Mutating a nanobody against a nucleotidyltransferase domain

The surface covered by the binder was made of short stretches of helix, strand and loop, with aromatic and aliphatic side chains lying among polar and charged ones. It belonged to a nucleotidyltransferase domain-containing protein from Chloroflexota, and the binder was a nanobody, a single antibody domain of 112 residues.

Target sequence: MVASQVELATKIDDFVYRLRSAVRVELVILYGSHARGKANEWSDIDIAVVSPEFEGKSAFEVQEIIARSTVGRAYRISPIGYPSSEYHNPRRHPFLGEIIRTGRVVYEARRD

Starting nanobody: EVQLVESGGGLVQAGGSLRLSCVASGISISYSLLAWYRQPPGNERDWVATIRRRFALYADSVKGRFTVSRDNAKNTLYLQMNSLEPEDTATYYCWDELANIWGQGTLVTVSS

The two are predicted to dock like this:
């Protein structure tokens, strides 16, 4: 069995492409076992999704938006959404702070 | 009614171990974002660890000593605390971030 980086990147890219058609995505951070090089074939693909369109929404509402926007494209992808303000000032959200410190950015909107 | 109930706290000497439990009722924890926080006497709540599905992140102060886990069949979140130090003295709380529900806390006292 070959667990390839190409397959991981393809799954993440497909997910982000679909999500971007529904919400503005500022960036996506891969964290968890895949980011630490400890993944196996049963590992979830843990990503954090940062969007200005998540401001003022509850965690439940944000997860509903992501789920509805990505039906049929979540191949073991475990997304968690955060508003842009929390990404830019993560002291009030320690888990997000740890994701930022230990994760790897795999998409970022400001390339141009 | 949805509840989180912590247990397993107590008095332990430095270097000892404790296992905390957080039993959920009225809600399934299988896909939730679950965390342990602690509140040292006279201080604010500090993040300890967060788990989603099969991946966990830890605060630096507990890394290598504490392990968070869950048992979906028992609807229970665990915190295994090893090599305890007096600064680990606190009331420990579990939190379901998606439901925004906190437990009542369990006191851990570590004597030198």
């Amino acid at each position: 069995m070959v667990a390839s980086q190409v397959e991981l990147a393809t799954k993440i890219d497909d997910f982000v492409y679909r999500l971007r058609s529904a919400v503005r995505v500022e960036l996506v951070i891969l964290y968890g076992s895949h980011a630490r090089g400890k993944a196996n074939e049963w590992s979830d693909i843990d990503i954090a999704v940062v969007s200005p369109e998540f401001e003022g929404k509850s965690a439940f509402e944000v997860q509903e938006i992501i789920a509805r926007s990505t039906v049929g494209r979540a191949y073991r992808i475990s997304p968690i959404g955060y508003p842009s303000s929390e990404y830019h000032n993560p002291r009030r959200h320690p888990f997000l702070g740890e994701i930022i410190r230990t994760g790897r950015v795999v998409y970022e909107a400001r390339r141009d | 009614e949805v509840q989180l109930v912590e247990s397993g706290g107590g008095l332990v000497q430095a270097g000892g171990s404790l296992r905390l439990s957080c039993v959920a009722s009225g809600i399934s924890i299988s896909y939730s974002l679950l965390a342990w926080y602690r509140q040292p006497p006279g201080n604010e709540r500090d993040w300890v660890a967060t788990i989603r599905r099969r991946f966990a992140l830890y605060a630096d102060s507990v890394k290598g000593r504490f392990t968070v886990s869950r048992d979906n069949a028992k609807n229970t979140l665990y915190l295994q605390m090893n090599s305890l130090e007096p600064e680990d003295t606190a009331t420990y709380y579990c939190w379901d971030e998606l439901a925004n529900i906190w437990g009542q806390g369990t006191l851990v006292t570590v004597s030198s």

All structures and outcomes were computed, and nothing was measured in a laboratory. Residues are numbered sequentially along each chain, without an antibody numbering scheme. Every mutation was made in the binder, and each mutant was compared with its parent, the best design up to that point. The starting nanobody had no reliably predicted position on the target.

Arg54Tyr, in the CDR2 loop, ranked lower than the parent. It exchanged a flexible, positively charged side chain for a neutral aromatic one. Neither version could be placed on the target with confidence, so no contact could account for the difference.

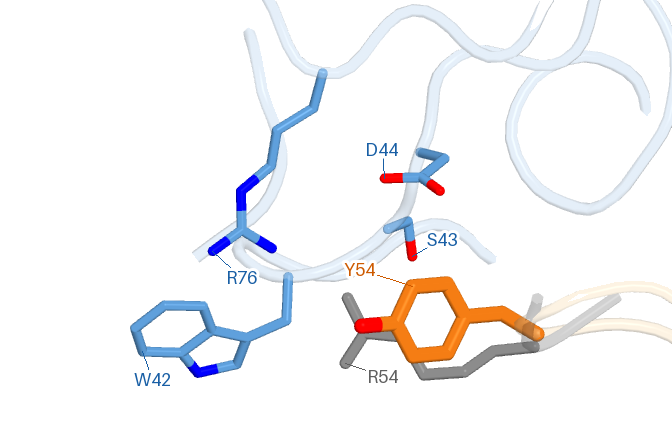
Arg54Tyr near target Trp42, Ser43, Asp44 and Arg76, with the old side chain in gray, the new one in orange and the target's residues in blue. The close-ups each come from a single predicted structure, whose polar contacts are dashed; the description keeps to bonds found in a majority of the models.

Tyr58Phe, also in CDR2, scored below the parent. The ring stayed and only its hydroxyl was removed. The binder's placement was again uncertain before and after, which left the result unexplained.

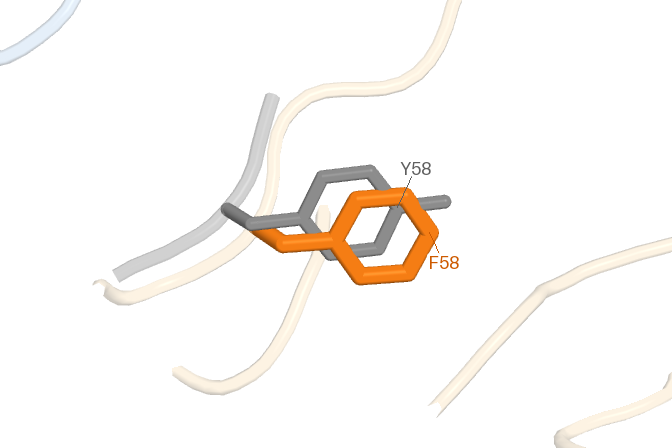
Tyr58Phe, with no target residue close enough to be drawn.

With Phe55Asn in CDR2, predicted affinity rose. The binder now took up a credible position, with the asparagine resting against target Gly32 and Asp46. A small amide probably suited the neighborhood of a carboxylate better than a bulky hydrophobic ring had. This mutant became the parent.

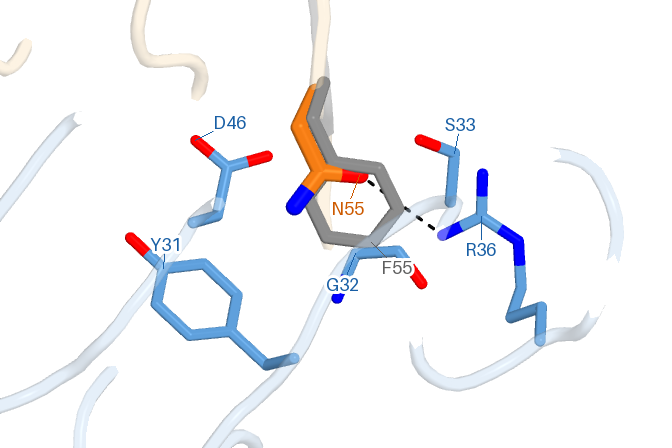
Phe55Asn with target Tyr31, Gly32, Ser33, Arg36 and Asp46.

Leu57Phe, two residues along the loop, was predicted to strengthen binding. The leucine had lain against target Phe95, Glu98 and Ile99. The phenylalanine kept Phe95 and met target Tyr31 and Gly32 in place of the others. A broad, flat ring plausibly bridged the target's aromatic residues better than a branched aliphatic chain could. The mutation was carried forward.

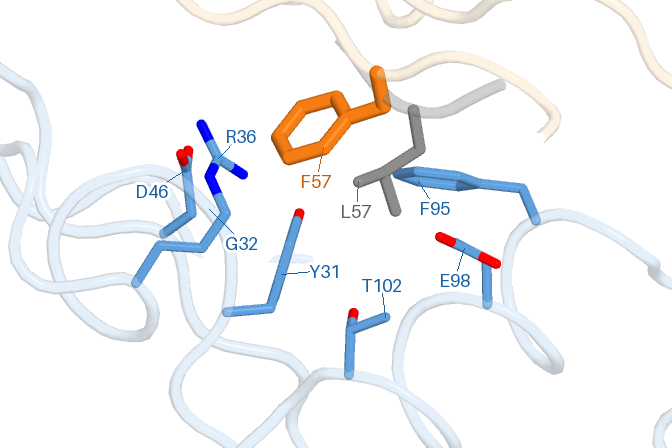
Leu57Phe with target Tyr31, Gly32, Phe95 and Glu98 among the surrounding residues.

Asn55Tyr ranked far lower than the parent. In that parent, the binder's Asn55 both touched target Asp46 and formed a hydrogen bond to it. With tyrosine, the complex no longer had a dependable arrangement, just as when phenylalanine had occupied this position. The site appeared to accommodate a large ring poorly, even one with a hydroxyl.

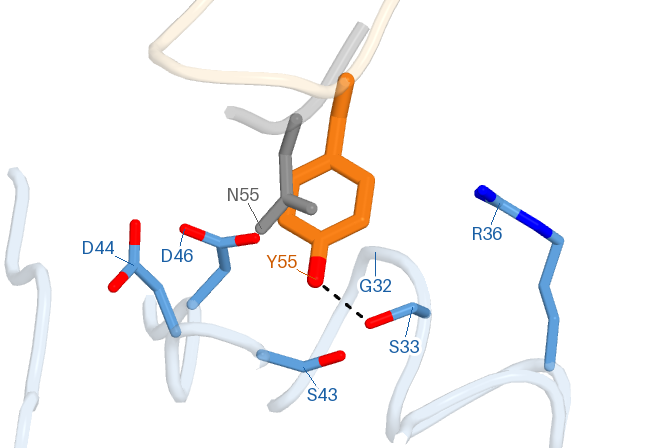
Asn55Tyr with target Gly32, Ser33, Arg36, Ser43, Asp44 and Asp46.

Asn55His was predicted to be severely damaging. The histidine gave up target Asp46 and lay against target Asp44, hydrogen bonding to both its side chain and its backbone. These new bonds did not compensate. Taken together, the variants at position 55 suggested that what mattered was a compact polar group fitted to Asp46, and Asn55 stayed.

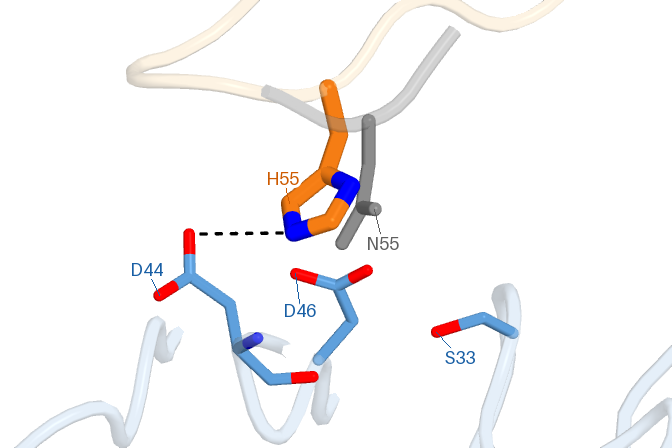
Asn55His with target Ser33, Asp44 and Asp46.

Arg53Asn, in CDR2, scored about level with the parent. The arginine had touched target Asp44 and Ser78 and formed a salt bridge with Asp44, whereas the asparagine made a hydrogen bond to Ser78. Elsewhere, binder Asp60 no longer sat near the like charge of target Glu98. The salt bridge was either worth little or offset by these changes. With no gain, the parent kept Arg53.

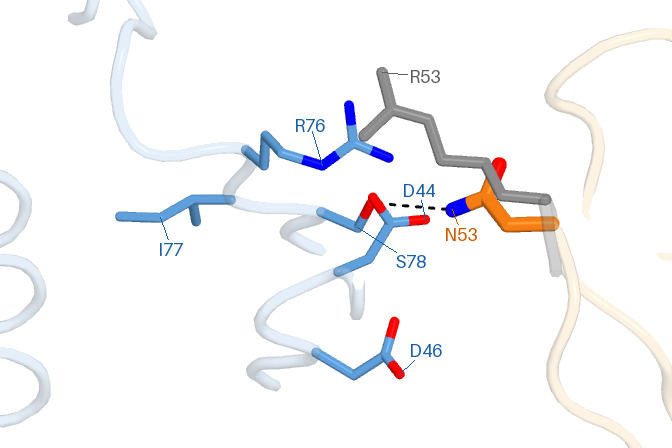
Arg53Asn with target Asp44, Asp46, Arg76, Ile77 and Ser78.

Predicted affinity fell with Phe57Val. The valine touched target Phe95 and Glu98 but lost the ring's contacts with target Tyr31 and Gly32, and the binder shifted. Binder Asn55 came against Tyr31, while the framework residue Trp47 lost its hold on Phe95 and Glu98. Binder Asp60 also left the vicinity of Glu98, but that relief was evidently not enough. Valine was probably too short to span the space the ring had filled.

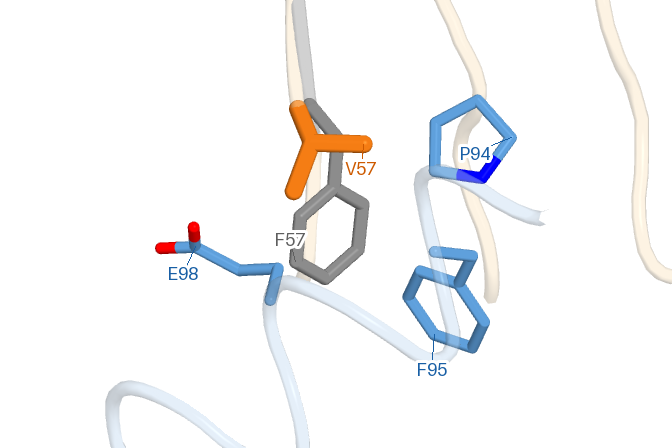
Phe57Val with target Pro94, Phe95 and Glu98, the old binder laid onto the new pose.

Glu97Asp, in CDR3, scored far below the parent. The glutamate had made a hydrogen bond to target His93; the aspartate, shorter by one methylene, lost it and only grazed target Ala59 and Ile80. Other contacts rearranged too: binder Arg52 left Ile80 and hydrogen bonded to target Ser78, and binder Leu98 moved from target Gln63 to Phe60. The charge was unchanged, so reach was the likely problem.

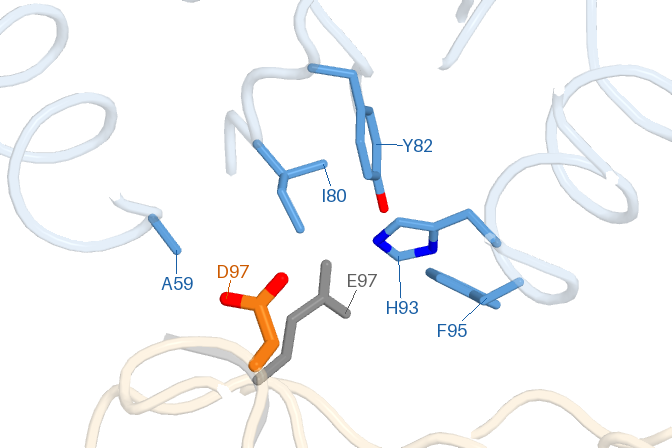
Glu97Asp with target Ala59, Ile80, Tyr82, His93 and Phe95.

Glu97Met was predicted to weaken binding. Methionine had the length but no carboxylate, and it replaced the bond to target His93 with only glancing contact at target Ala59, Gln63 and Ile80. Position 97 therefore seemed to need both reach and a good hydrogen bond acceptor. Aspartate may have cost more because it left a charge at the interface without a partner.

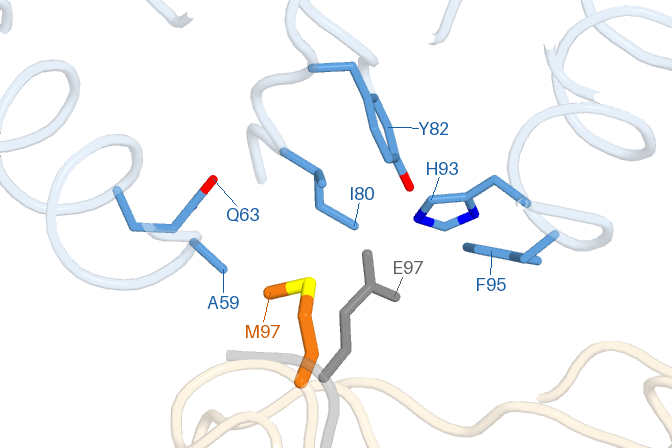
Glu97Met with target Ala59, Gln63, Ile80, Tyr82, His93 and Phe95.

For Arg52Ala, in CDR2, predicted affinity fell sharply. The arginine had lain along target Ile80 and hydrogen bonded to the backbone of target Pro79. Alanine did neither and merely brushed target Asp46. Because the mutation removed bulk, charge and hydrogen bonding at once, it could not show which had mattered.

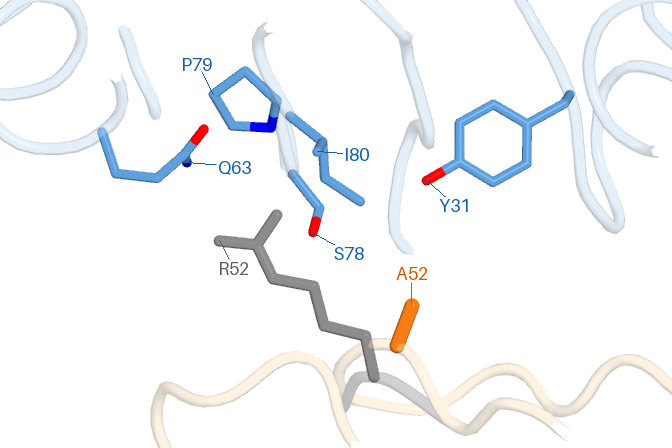
Arg52Ala with target Tyr31, Gln63, Ser78, Pro79 and Ile80.

Leu33Asp, in CDR1, ranked lower than the parent. The leucine had pressed against target Ile80, which the aspartate scarcely reached. Binder Arg52 gained hydrogen bonds to target Tyr31 and to the side chain and backbone of target Ser78, without making up the loss. A carboxylate was presumably a poor neighbor for the hydrophobic isoleucine.

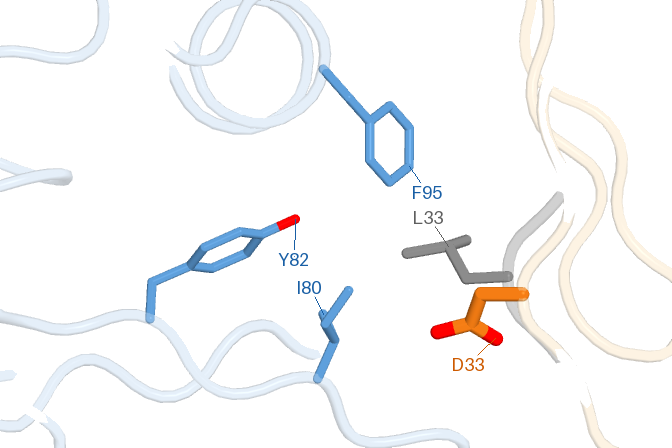
Leu33Asp with target Ile80, Tyr82 and Phe95.

Phe57Tyr was predicted to be tolerated, with no clear change in rank. The ring kept its contacts with target Tyr31, Gly32 and Phe95, and the tyrosine added a hydrogen bond to target Asp46. A new hydrogen bond often only replaces one made with water, which may be why it brought no gain. Phe57 remained in the parent.

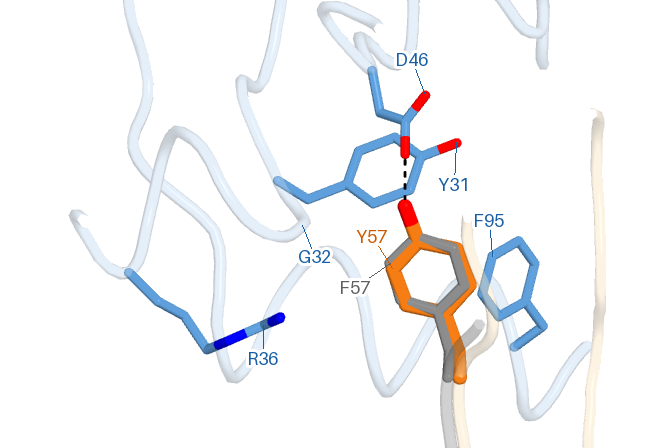
Phe57Tyr with target Tyr31, Gly32, Arg36, Asp46 and Phe95.

Arg54Ala left predicted affinity essentially unchanged. The arginine had only skimmed target Trp42 and Asp44, and the alanine skimmed Asp44. This side chain seemed to contribute little in this parent, so the earlier result with tyrosine was no evidence that arginine was required. The mutation was not adopted.

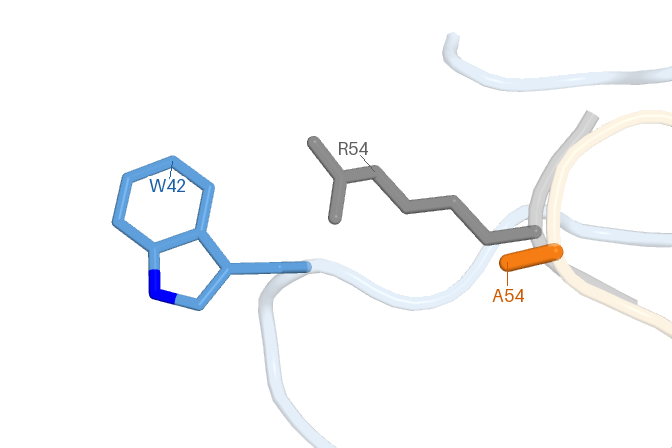
Arg54Ala with target Trp42.

Leu33Ala scored below the parent. The contact with target Ile80 disappeared, and the alanine found no consistent partner. Binder Arg52 again picked up hydrogen bonds to target Ser78, while binder Glu97 lost its bond to target His93. Since a neutral residue also did worse here, the shortfall shared with aspartate was probably the loss of nonpolar contact with Ile80.

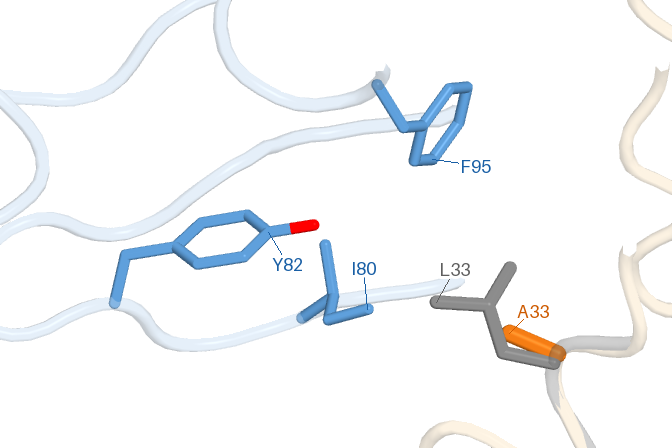
Leu33Ala with target Ile80, Tyr82 and Phe95.

Arg52Phe ranked higher than the parent. The phenylalanine gave up the hydrogen bond to the backbone of target Pro79, but it still covered target Ile80 and also lay against target Ser78. Read alongside the alanine mutant, this suggested that position 52 mainly needed bulk over Ile80, and that a nonpolar ring supplied it better than a charged chain. This mutant became the parent.

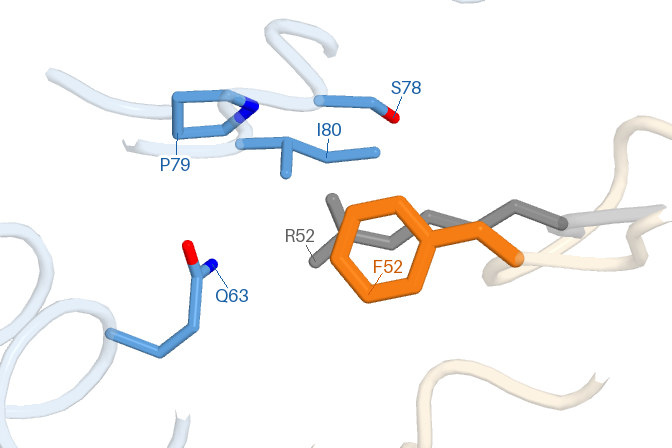
Arg52Phe with target Gln63, Ser78, Pro79 and Ile80.

Leu33Pro was predicted to be advantageous. The proline kept the contact with target Ile80 and added one with target Phe95, and the binder settled into a shifted position. Binder Phe52 now also reached Phe95, binder Asn55 met target Tyr31, and binder Arg53 exchanged a hydrogen bond to the backbone of target Ile77 for one to target Ser78. Binder Trp47 lost contact with Phe95, and binder Arg54 lost a salt bridge that it had made with target Asp44 in this parent. Unlike alanine or aspartate, the compact nonpolar ring preserved packing on Ile80, although the gain may have come from the whole rearrangement. Pro33 was carried forward.

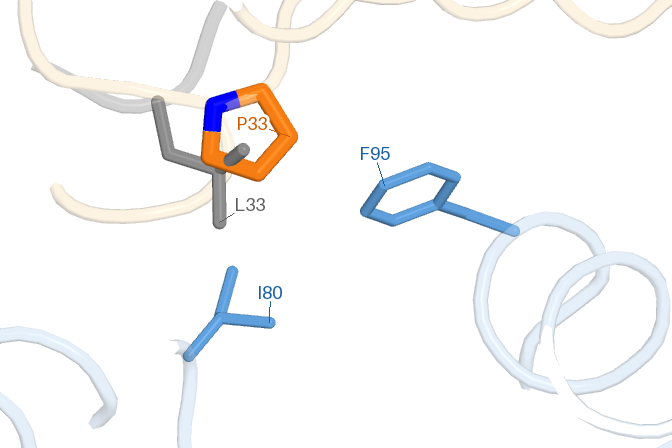
Leu33Pro with target Ile80 and Phe95.

Phe57Met was predicted to weaken binding greatly. In the current parent, the ring touched target Tyr31, Phe95, Glu98 and Thr102. Methionine kept Phe95 and Glu98 and added target Pro94, but lost Tyr31 and Thr102. The binder shifted, and its Leu98 came away from target Gln63. Like leucine and valine, methionine missed Tyr31, which supported a preference for an aromatic ring at position 57.

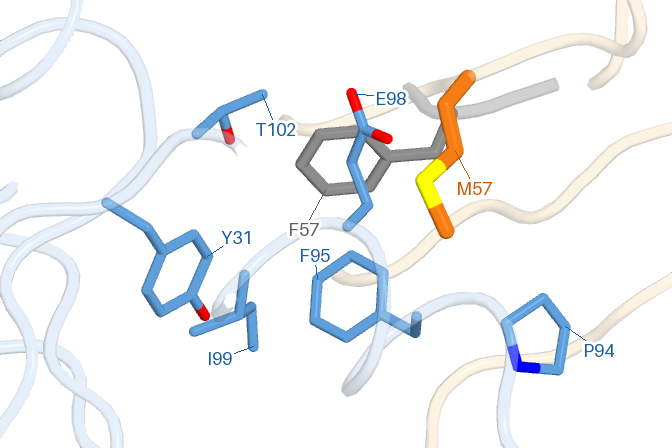
Phe57Met with target Tyr31, Pro94, Phe95, Glu98, Ile99 and Thr102.

Leu98Val, in CDR3, ranked about the same as the parent. The leucine had rested on target Ala59 and Gln63. The valine rested on target Phe60 and Gln63, and its backbone hydrogen bonded to that of Phe60. Meanwhile binder Trp47 lost target Glu98, and binder Phe57 lost target Tyr31 and Thr102. Gains and losses may have cancelled, and the parent was retained.

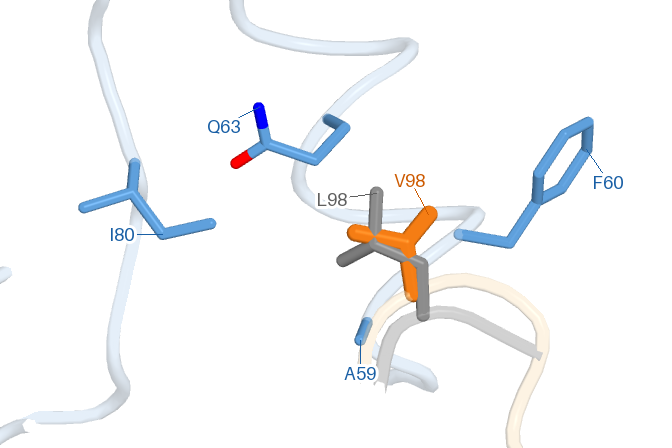
Leu98Val with target Ala59, Phe60, Gln63 and Ile80.

The best design overall was Leu33Pro/Arg52Phe/Phe55Asn/Leu57Phe. It ranked far higher than the starting nanobody, and its interface was predicted with confidence.

Final nanobody: EVQLVESGGGLVQAGGSLRLSCVASGISISYSPLAWYRQPPGNERDWVATIFRRNAFYADSVKGRFTVSRDNAKNTLYLQMNSLEPEDTATYYCWDELANIWGQGTLVTVSS

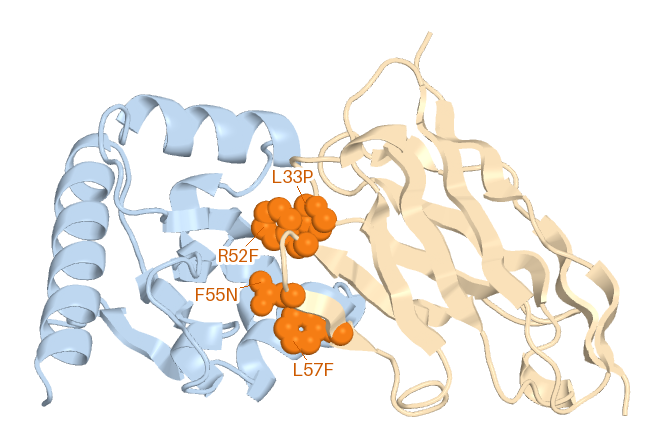
The whole final complex, with the target in pale blue, the binder in pale orange and the side chains that differ from the start as orange spheres.

The predictions favored a binder that covered the target's Ile80 and Phe95 with nonpolar side chains. Binder Pro33 and Phe52 each touched both, and binder Thr50 added contact with Phe95. They also favored an aromatic ring at binder position 57, reaching from Phe95 to target Tyr31, where phenylalanine and tyrosine did about equally well.

Around this core, the predictions favored polar groups of particular sizes: the short Asn55 of the binder for target Asp46, and its longer Glu97 for target His93 and, in the final model, target Tyr82. Binder positions 53, 54 and 98 were more forgiving, accepting asparagine, alanine and valine respectively. Binder Trp47 lay on target Pro94 and Glu98, and binder Lys63 sat near the like charge of target Arg101, but neither binder residue was mutated, so their importance remained untested.

The changes to avoid, on these predictions, were rings at binder position 55, aliphatic or methionine side chains at 57, alanine at 33 or 52, aspartate at 33, and a shorter or nonpolar replacement for Glu97. Extra hydrogen bonds did not make up for lost packing on target Ile80.